Engineer: The target is an EPS-associated transcriptional regulator of the MarR family, from Alphaproteobacteria.

Target sequence: MVTKQDKFREEVRFRLLRLLNENPEMSQRELARAVGVSNGGVHYVINALVSKGLLKLSNFTAAEDKRRCAYLLTPKGVEEKARLTRRFVLRKMAEYEALQAEIEEIKADLSDEDNRAIRSLIGK

Starting minibinder: SREALKKKLLETKEEINKIAAELLAQYEARKAAGDTSEESKELKEFLEMFQTFAGKYNKLYDFAMKILD

In silico complex, binder last:
């Protein structure tokens, strides 16, 4: 059984891998802001990803900055990103019915004119 | 709350659209490389299925924004 903590860490892992795939030079602070978690939380997940061989840390010096980092996805990291992407897609497709039902409940309180327009939009 | 639901719907829409673009880019790269593997065929099928779903989600989003406004 997957705990709430495990599900949260997987979501953070997914979002971090996607952000770093596009922007490998993002700092841990920037990543924390983008994902909406603490700096310590990002630090923990990043270290775990490096430890598991999903990320490779590359240190370099920019013109005026001696301590720049890039977190590069390894081939294993690219593979994990693809796996998590498929899980995300399948999860969102499964959630669609529940979301549609929630919106149908809200629709019940609308005027007849609004309801006709709304049914046209959602295919019902 | 209404604002929390609106935020969730917007964030999900943005993630779905970004992932669709990423899958399309992966497929286009394989296509340009002449990749005809089973992996490439599976990617194409997954992309087409996800694009259909993204369309449905975008319609649901538009509807939800009207009723939560």

Analyst: All structures and outcomes here are predicted rather than measured, so real binding may differ.

Engineer: The first mutant is E15Q. Binder E15, on helix 1, forms a salt bridge with target R15 and rests against target F88. What happens without its charge?

Analyst: The substitution is predicted to be neutral, so the starting design remains the baseline. Glutamine loses the salt bridge but still touches F88, which suggests that this charge pair contributes little.

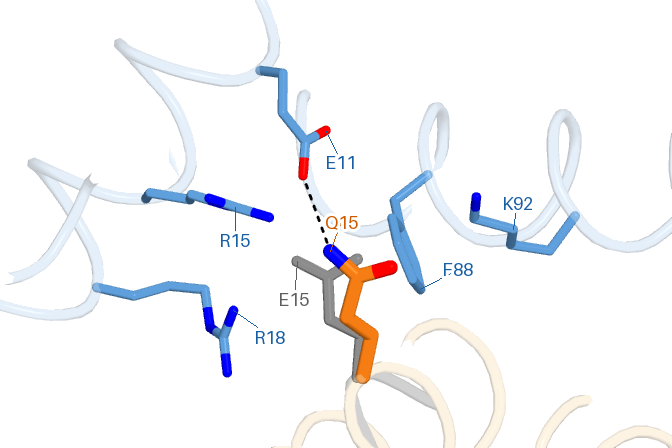
Binder E15Q near target R15, R18, F88 and K92, with the old side chain gray, the new one orange and target residues blue. Dashes in these pictures mark polar contacts in a single prediction; only those that persist from model to model count as bonds in the text.

Engineer: What about K56V with I67Y, on helix 2? Binder K56 touches target Y96, and I67 meets target I103, L110 and I118.

Analyst: The calculation disfavors the pair, and it is dropped. The binder cannot be placed reliably, so there are no new contacts to show which substitution is responsible.

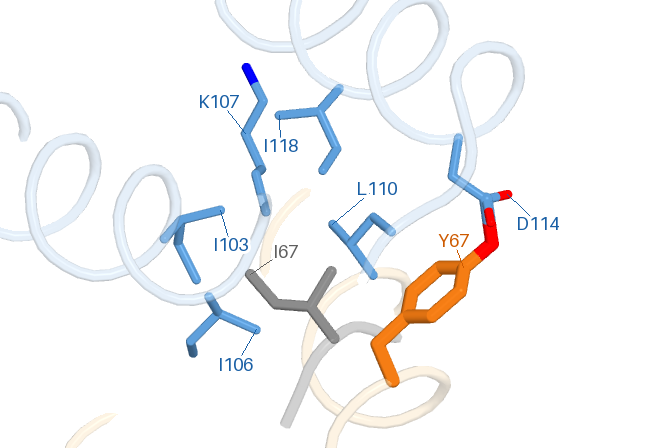
Binder I67Y with target I103, I106, K107, L110 and I118.

Engineer: Next are A21E and S40A, one on each helix. Neither original residue has a consistent contact with the target.

Analyst: The modelled interface deteriorates, and the baseline stays. The binder's position is again uncertain, and the contacts do not explain why.

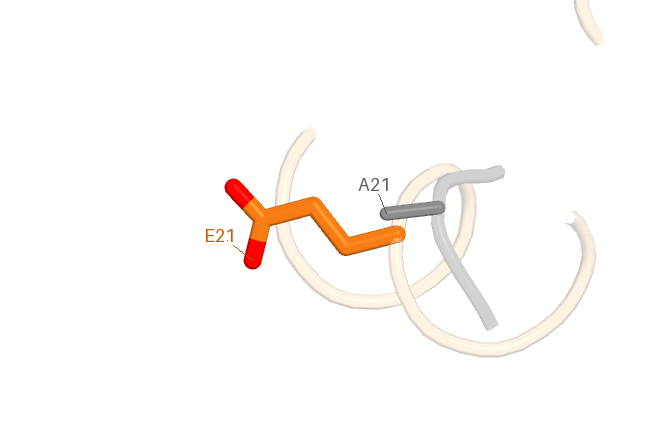
Binder A21E, with no target residue near enough to draw.

Engineer: How does E11R fare? Binder E11, on helix 1, also lacks a regular partner on the target.

Analyst: The modelled interaction gets stronger, and E11R enters the baseline. The arginine lies against target R15 despite their shared positive charge, while binder I19 loses contact with target R18. The added surface contact may outweigh the repulsion, since arginines can stack their flat ends together.

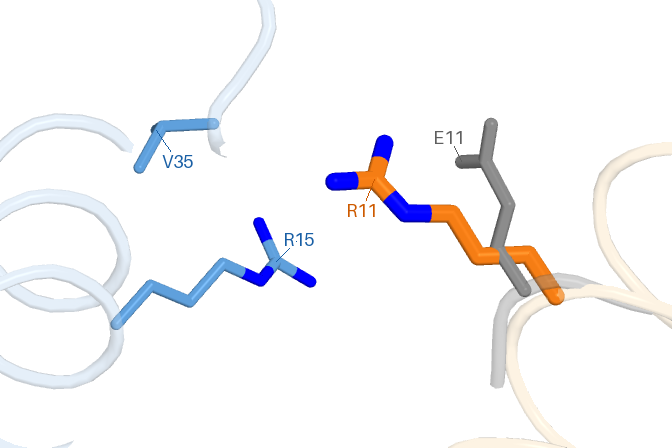
Binder E11R beside target R15 and V35.

Engineer: And L5Y? Binder L5, early in helix 1, only grazes target L99, E102 and I106.

Analyst: The modelled interface is about as good as before, so leucine stays. Tyrosine contacts target E102 and hydrogen bonds to it, but that bond may merely replace those both groups would make with water.

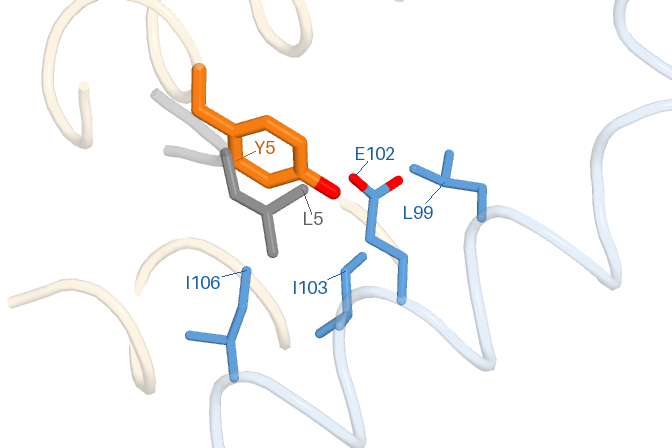
Binder L5Y with target L99, E102, I103 and I106.

Engineer: Now take L60F with F63Y, on helix 2. Binder L60 sits among target Y96, L99, Q100 and I103, and F63 touches target I103 and K107.

Analyst: This pair is predicted to be beneficial, and both are carried forward. F60 keeps the same neighbors, while Y63 holds I103 and hydrogen bonds to target E104 and K107. On helix 1, binder K8 reaches target L99, I16 replaces T12 against target K92, and E15 moves its salt bridge from target R15 to K92. Fuller packing at position 60 and the hydroxyl at 63 could each help, but this mutant cannot separate them.

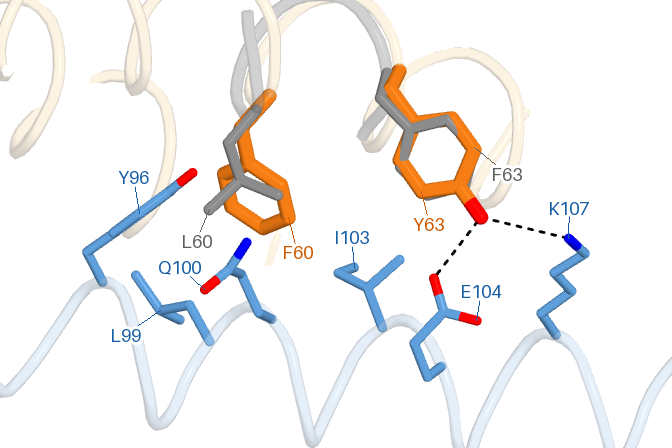
Binder L60F and F63Y with target Y96, L99, Q100, I103, E104 and K107.

Engineer: What if those positions change through F60W and Y63L? That replaces the ring lying between target Y96 and I103, and the tyrosine bonded to target E104 and K107.

Analyst: The modelled interaction gets weaker, so F60 and Y63 remain. The binder shifts, with W60 keeping target Q100 and I103 but leaving Y96 and L99, and L63 meeting target A117 and I118. Tryptophan may be too bulky for the original arrangement, though the leucine could also drive the move.

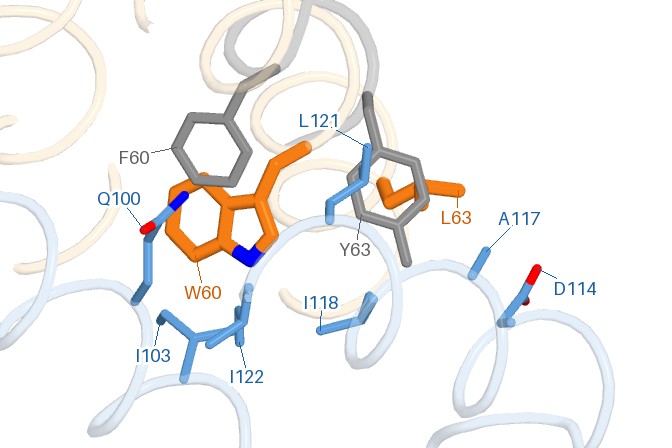
Binder F60W and Y63L with target Q100, I103, A117 and I118.

Engineer: Consider R2K with Y63F. Binder R2, at the start of helix 1, touches target L110. Y63 has its ring on target I103 and bonds to E104 and K107.

Analyst: The calculation strongly disfavors this mutant, and neither substitution is kept. No dependable bound arrangement emerges. Lysine has less reach than arginine and phenylalanine lacks the hydroxyl, but this result alone cannot assign the loss to either.

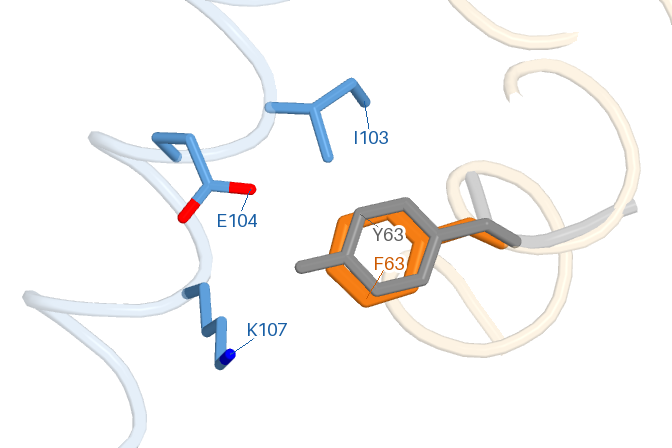
Binder Y63F laid onto the earlier design's pose, with target I103, E104 and K107.

Engineer: What does F50V do? Binder F50, on helix 2, leans on target V89.

Analyst: The modelled interface improves, and V50 joins the baseline. Valine still reaches V89. Binder R11 now contacts target R15 and hydrogen bonds to the backbone of target V35, and T12 returns to target K92, although some contacts go, including the salt bridge from binder E15 to K92. The smaller side chain may let helix 1 settle differently against the target.

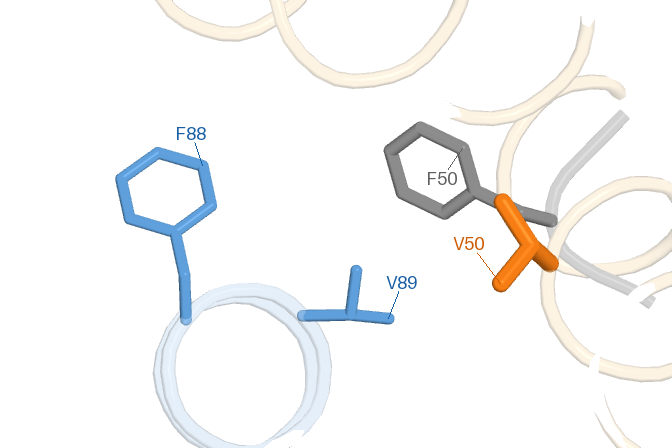
Binder F50V beside target F88 and V89.

Engineer: Next is K18E with K41E. Binder K18, on helix 1, pairs with target E22 but sits near the positive target R18. K41, on helix 2, has no lasting target contact.

Analyst: Together they are predicted to be neutral, and the baseline is unchanged. Binder E18 forms a salt bridge with target R18, binder E22 gains one with target K81, and E41 remains unengaged. Trading one charged partner for another at this polar patch seems to bring little.

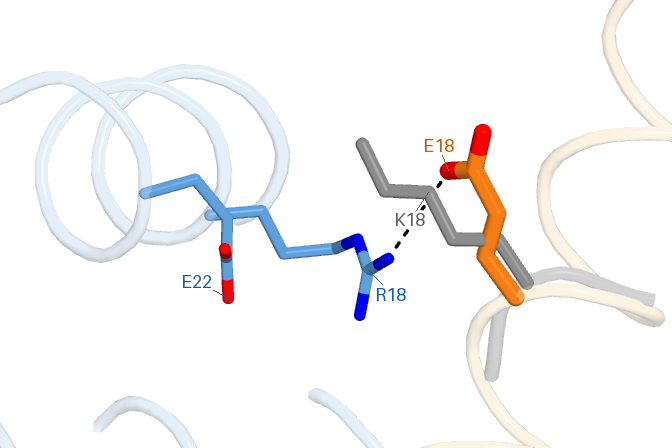
Binder K18E with target R18 and E22.

Engineer: How about T12W with V50Y? Binder T12 touches target K92, and V50 touches target V89.

Analyst: The modelled interface deteriorates sharply, so both are discarded. W12 spreads over target K92, E95, Y96 and L99, and Y50 keeps V89, but binder R11 loses target R15 and V35. One or both large rings may push the binder out of its earlier fit, even though the tryptophan itself touches more of the target.

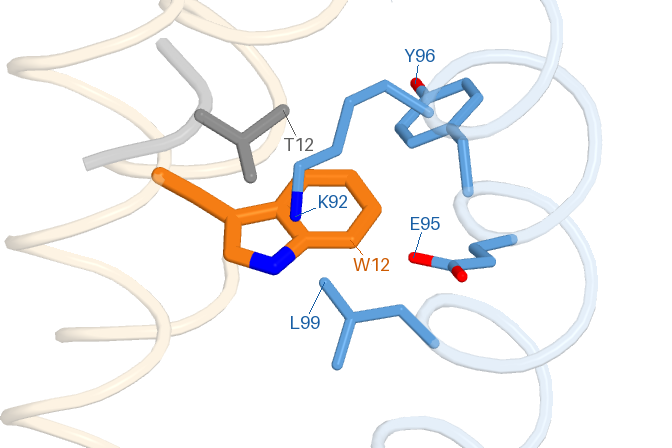
Binder T12W with target K92, E95, Y96 and L99.

Engineer: Suppose K18E is combined with Y63F. Binder K18 still lies by target R18 and E22, while Y63 contacts target I103 and E104 and bonds to E104 and K107.

Analyst: The calculation shows no real preference, and the baseline stands. Binder E18 again pairs with target R18, and binder E22 with target K81. F63 loses the hydrogen bonds but stays against I103 and E104, so the hydroxyl looks dispensable here. That casts suspicion on R2K in the earlier pairing, although the rest of the binder differs too.

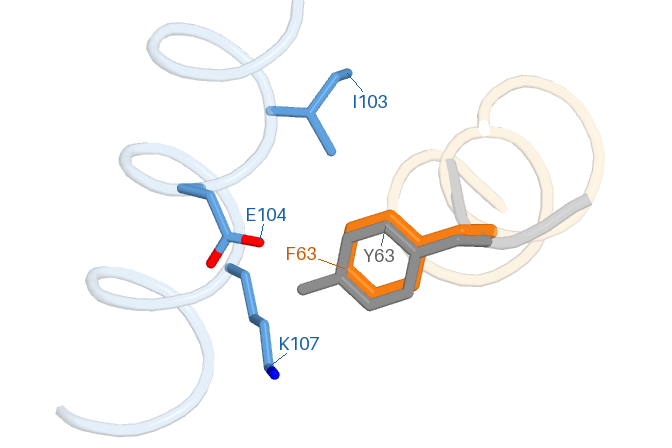
Binder Y63F with target I103, E104 and K107.

Engineer: What about K18G with K59G? Binder K18 has that mix of attraction to target E22 and repulsion from target R18. K59, on helix 2, has no regular target partner.

Analyst: This mutant is favored by the calculation and becomes the baseline. G18 only brushes target R18, and G59 stays uninvolved. Binder E22 now lies against target R18 and pairs with target K81, and R11 adds contact with target V35, while Y63 loses its bond to target K107. Removing K18 may relieve crowding and repulsion, but neither substitution is tested alone. Glycine also tends to destabilize helices, so I would generalize cautiously.

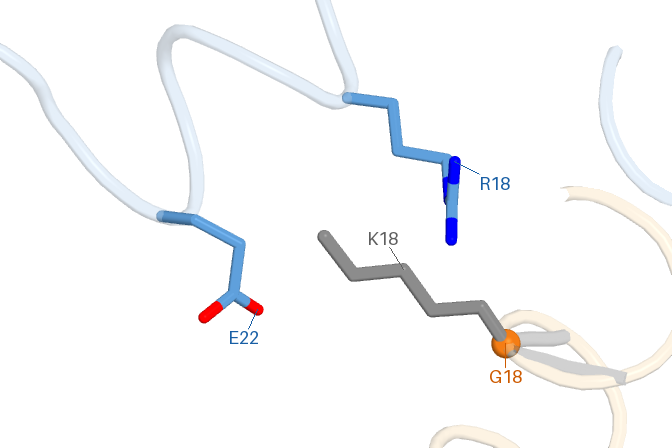
Binder K18G with target R18 and E22.

Engineer: And F53I? Binder F53, in the middle of helix 2, covers target K92, M93 and Y96.

Analyst: It is predicted to be deleterious, so F53 stays. Isoleucine retains only M93. Binder K56 and Y57 pick up contacts with target Y96 and K92 respectively, but these apparently cannot replace a broad ring spanning the patch.

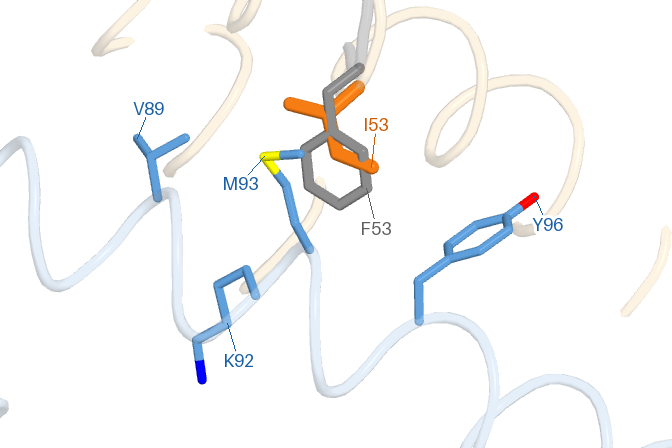
Binder F53I with target V89, K92, M93 and Y96.

Engineer: What happens with F60N? Binder F60 is surrounded by target Y96, L99, Q100 and I103.

Analyst: The modelled interaction gets much weaker, and F60 is retained. Asparagine makes only glancing contact with Y96 and Q100, and the distant binder residues R11 and F46 lose contacts too. A short polar side chain probably leaves this largely hydrophobic site unfilled.

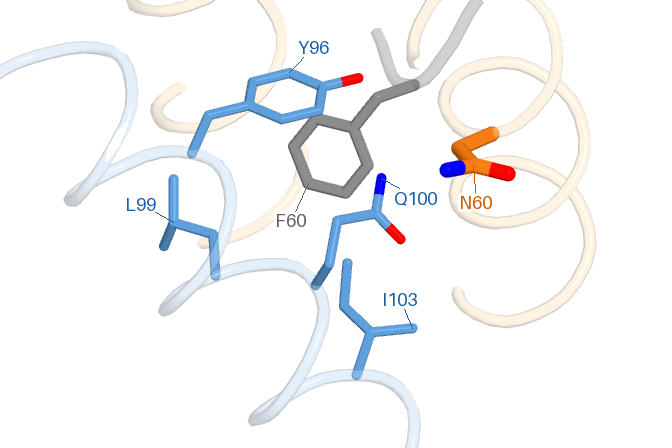
Binder F60N with target Y96, L99, Q100 and I103.

Engineer: Take I19V with Y63K. Binder I19, on helix 1, nestles among target F14, T85, F88 and V89. Y63 touches target I103 and bonds to E104.

Analyst: The pair is disfavored by the calculation and is not kept. V19 reaches only T85, and K63 finds no stable partner. Both positions lose packing, so either could account for the decline.

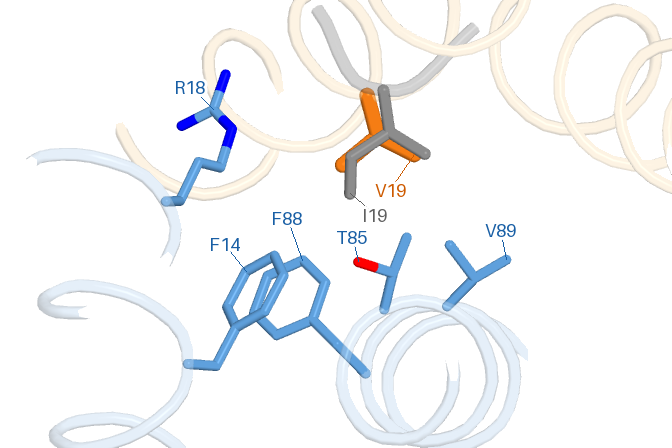
Binder I19V with target F14, R18, T85, F88 and V89.

Engineer: How does R11Y with F46I fare? Binder R11 contacts target R15 and V35 and bonds to the backbone of A34 and V35. F46, on helix 2, lies over target T85, R86 and V89.

Analyst: They are predicted to be strongly deleterious, and the baseline holds. Y11 no longer engages the target. I46 keeps T85 and R86 but exchanges V89 for target A82, and binder I19 loses T85 and V89. The missing arginine bonds and the rearranged packing are both plausible causes.

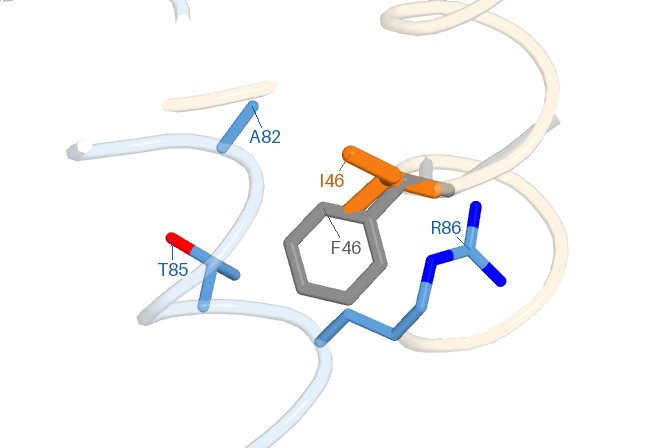
Binder F46I, with the old binder laid onto the new pose, beside target A82, T85 and R86.

Engineer: Which design ranks best overall?

Analyst: The one carrying E11R, K18G, F50V, K59G, L60F and F63Y. The calculation favors it far above the start, and its interface is predicted with confidence.

Final sequence: SREALKKKLLRTKEEINGIAAELLAQYEARKAAGDTSEESKELKEFLEMVQTFAGKYNGFYDYAMKILD

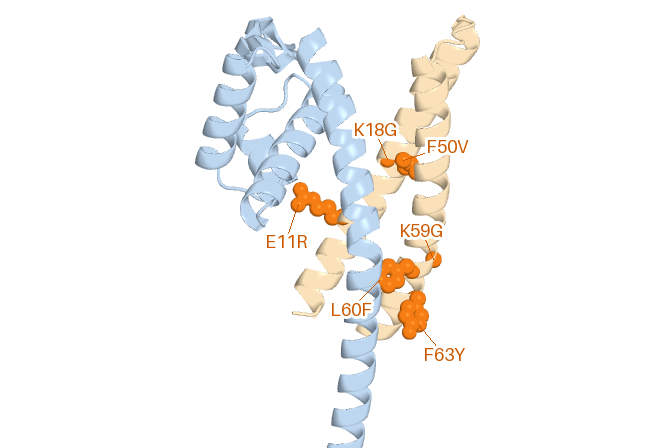
The whole final complex, with the target pale blue, the binder pale orange and side chains that differ from the start as orange spheres.

Engineer: So what does this target want from a binder?

Analyst: The predictions favor well-fitted hydrophobic side chains along the target's helical face from T85 to L110. The clearest cases are binder F53, over target K92, M93 and Y96, and binder F60, among target Y96, L99, Q100 and I103. At binder position 50, facing target V89, valine is preferred to phenylalanine. Paired substitutions suggest, less firmly, keeping binder R2, I19, F46, I67 and an aromatic ring at 63.

Among polar groups, the predictions favor arginine at binder position 11, where it reaches the backbone of target A34 and V35, and the joint replacement of binder K18 and K59 by glycine. Removing or swapping salt bridges around target R15 and R18 otherwise changes little. The calculation argues against a small polar residue at binder position 60 or a smaller side chain at 53, and mutants containing tryptophan at 12 or 60 or tyrosine at 50 also rank lower, so added bulk is no guarantee of a better fit.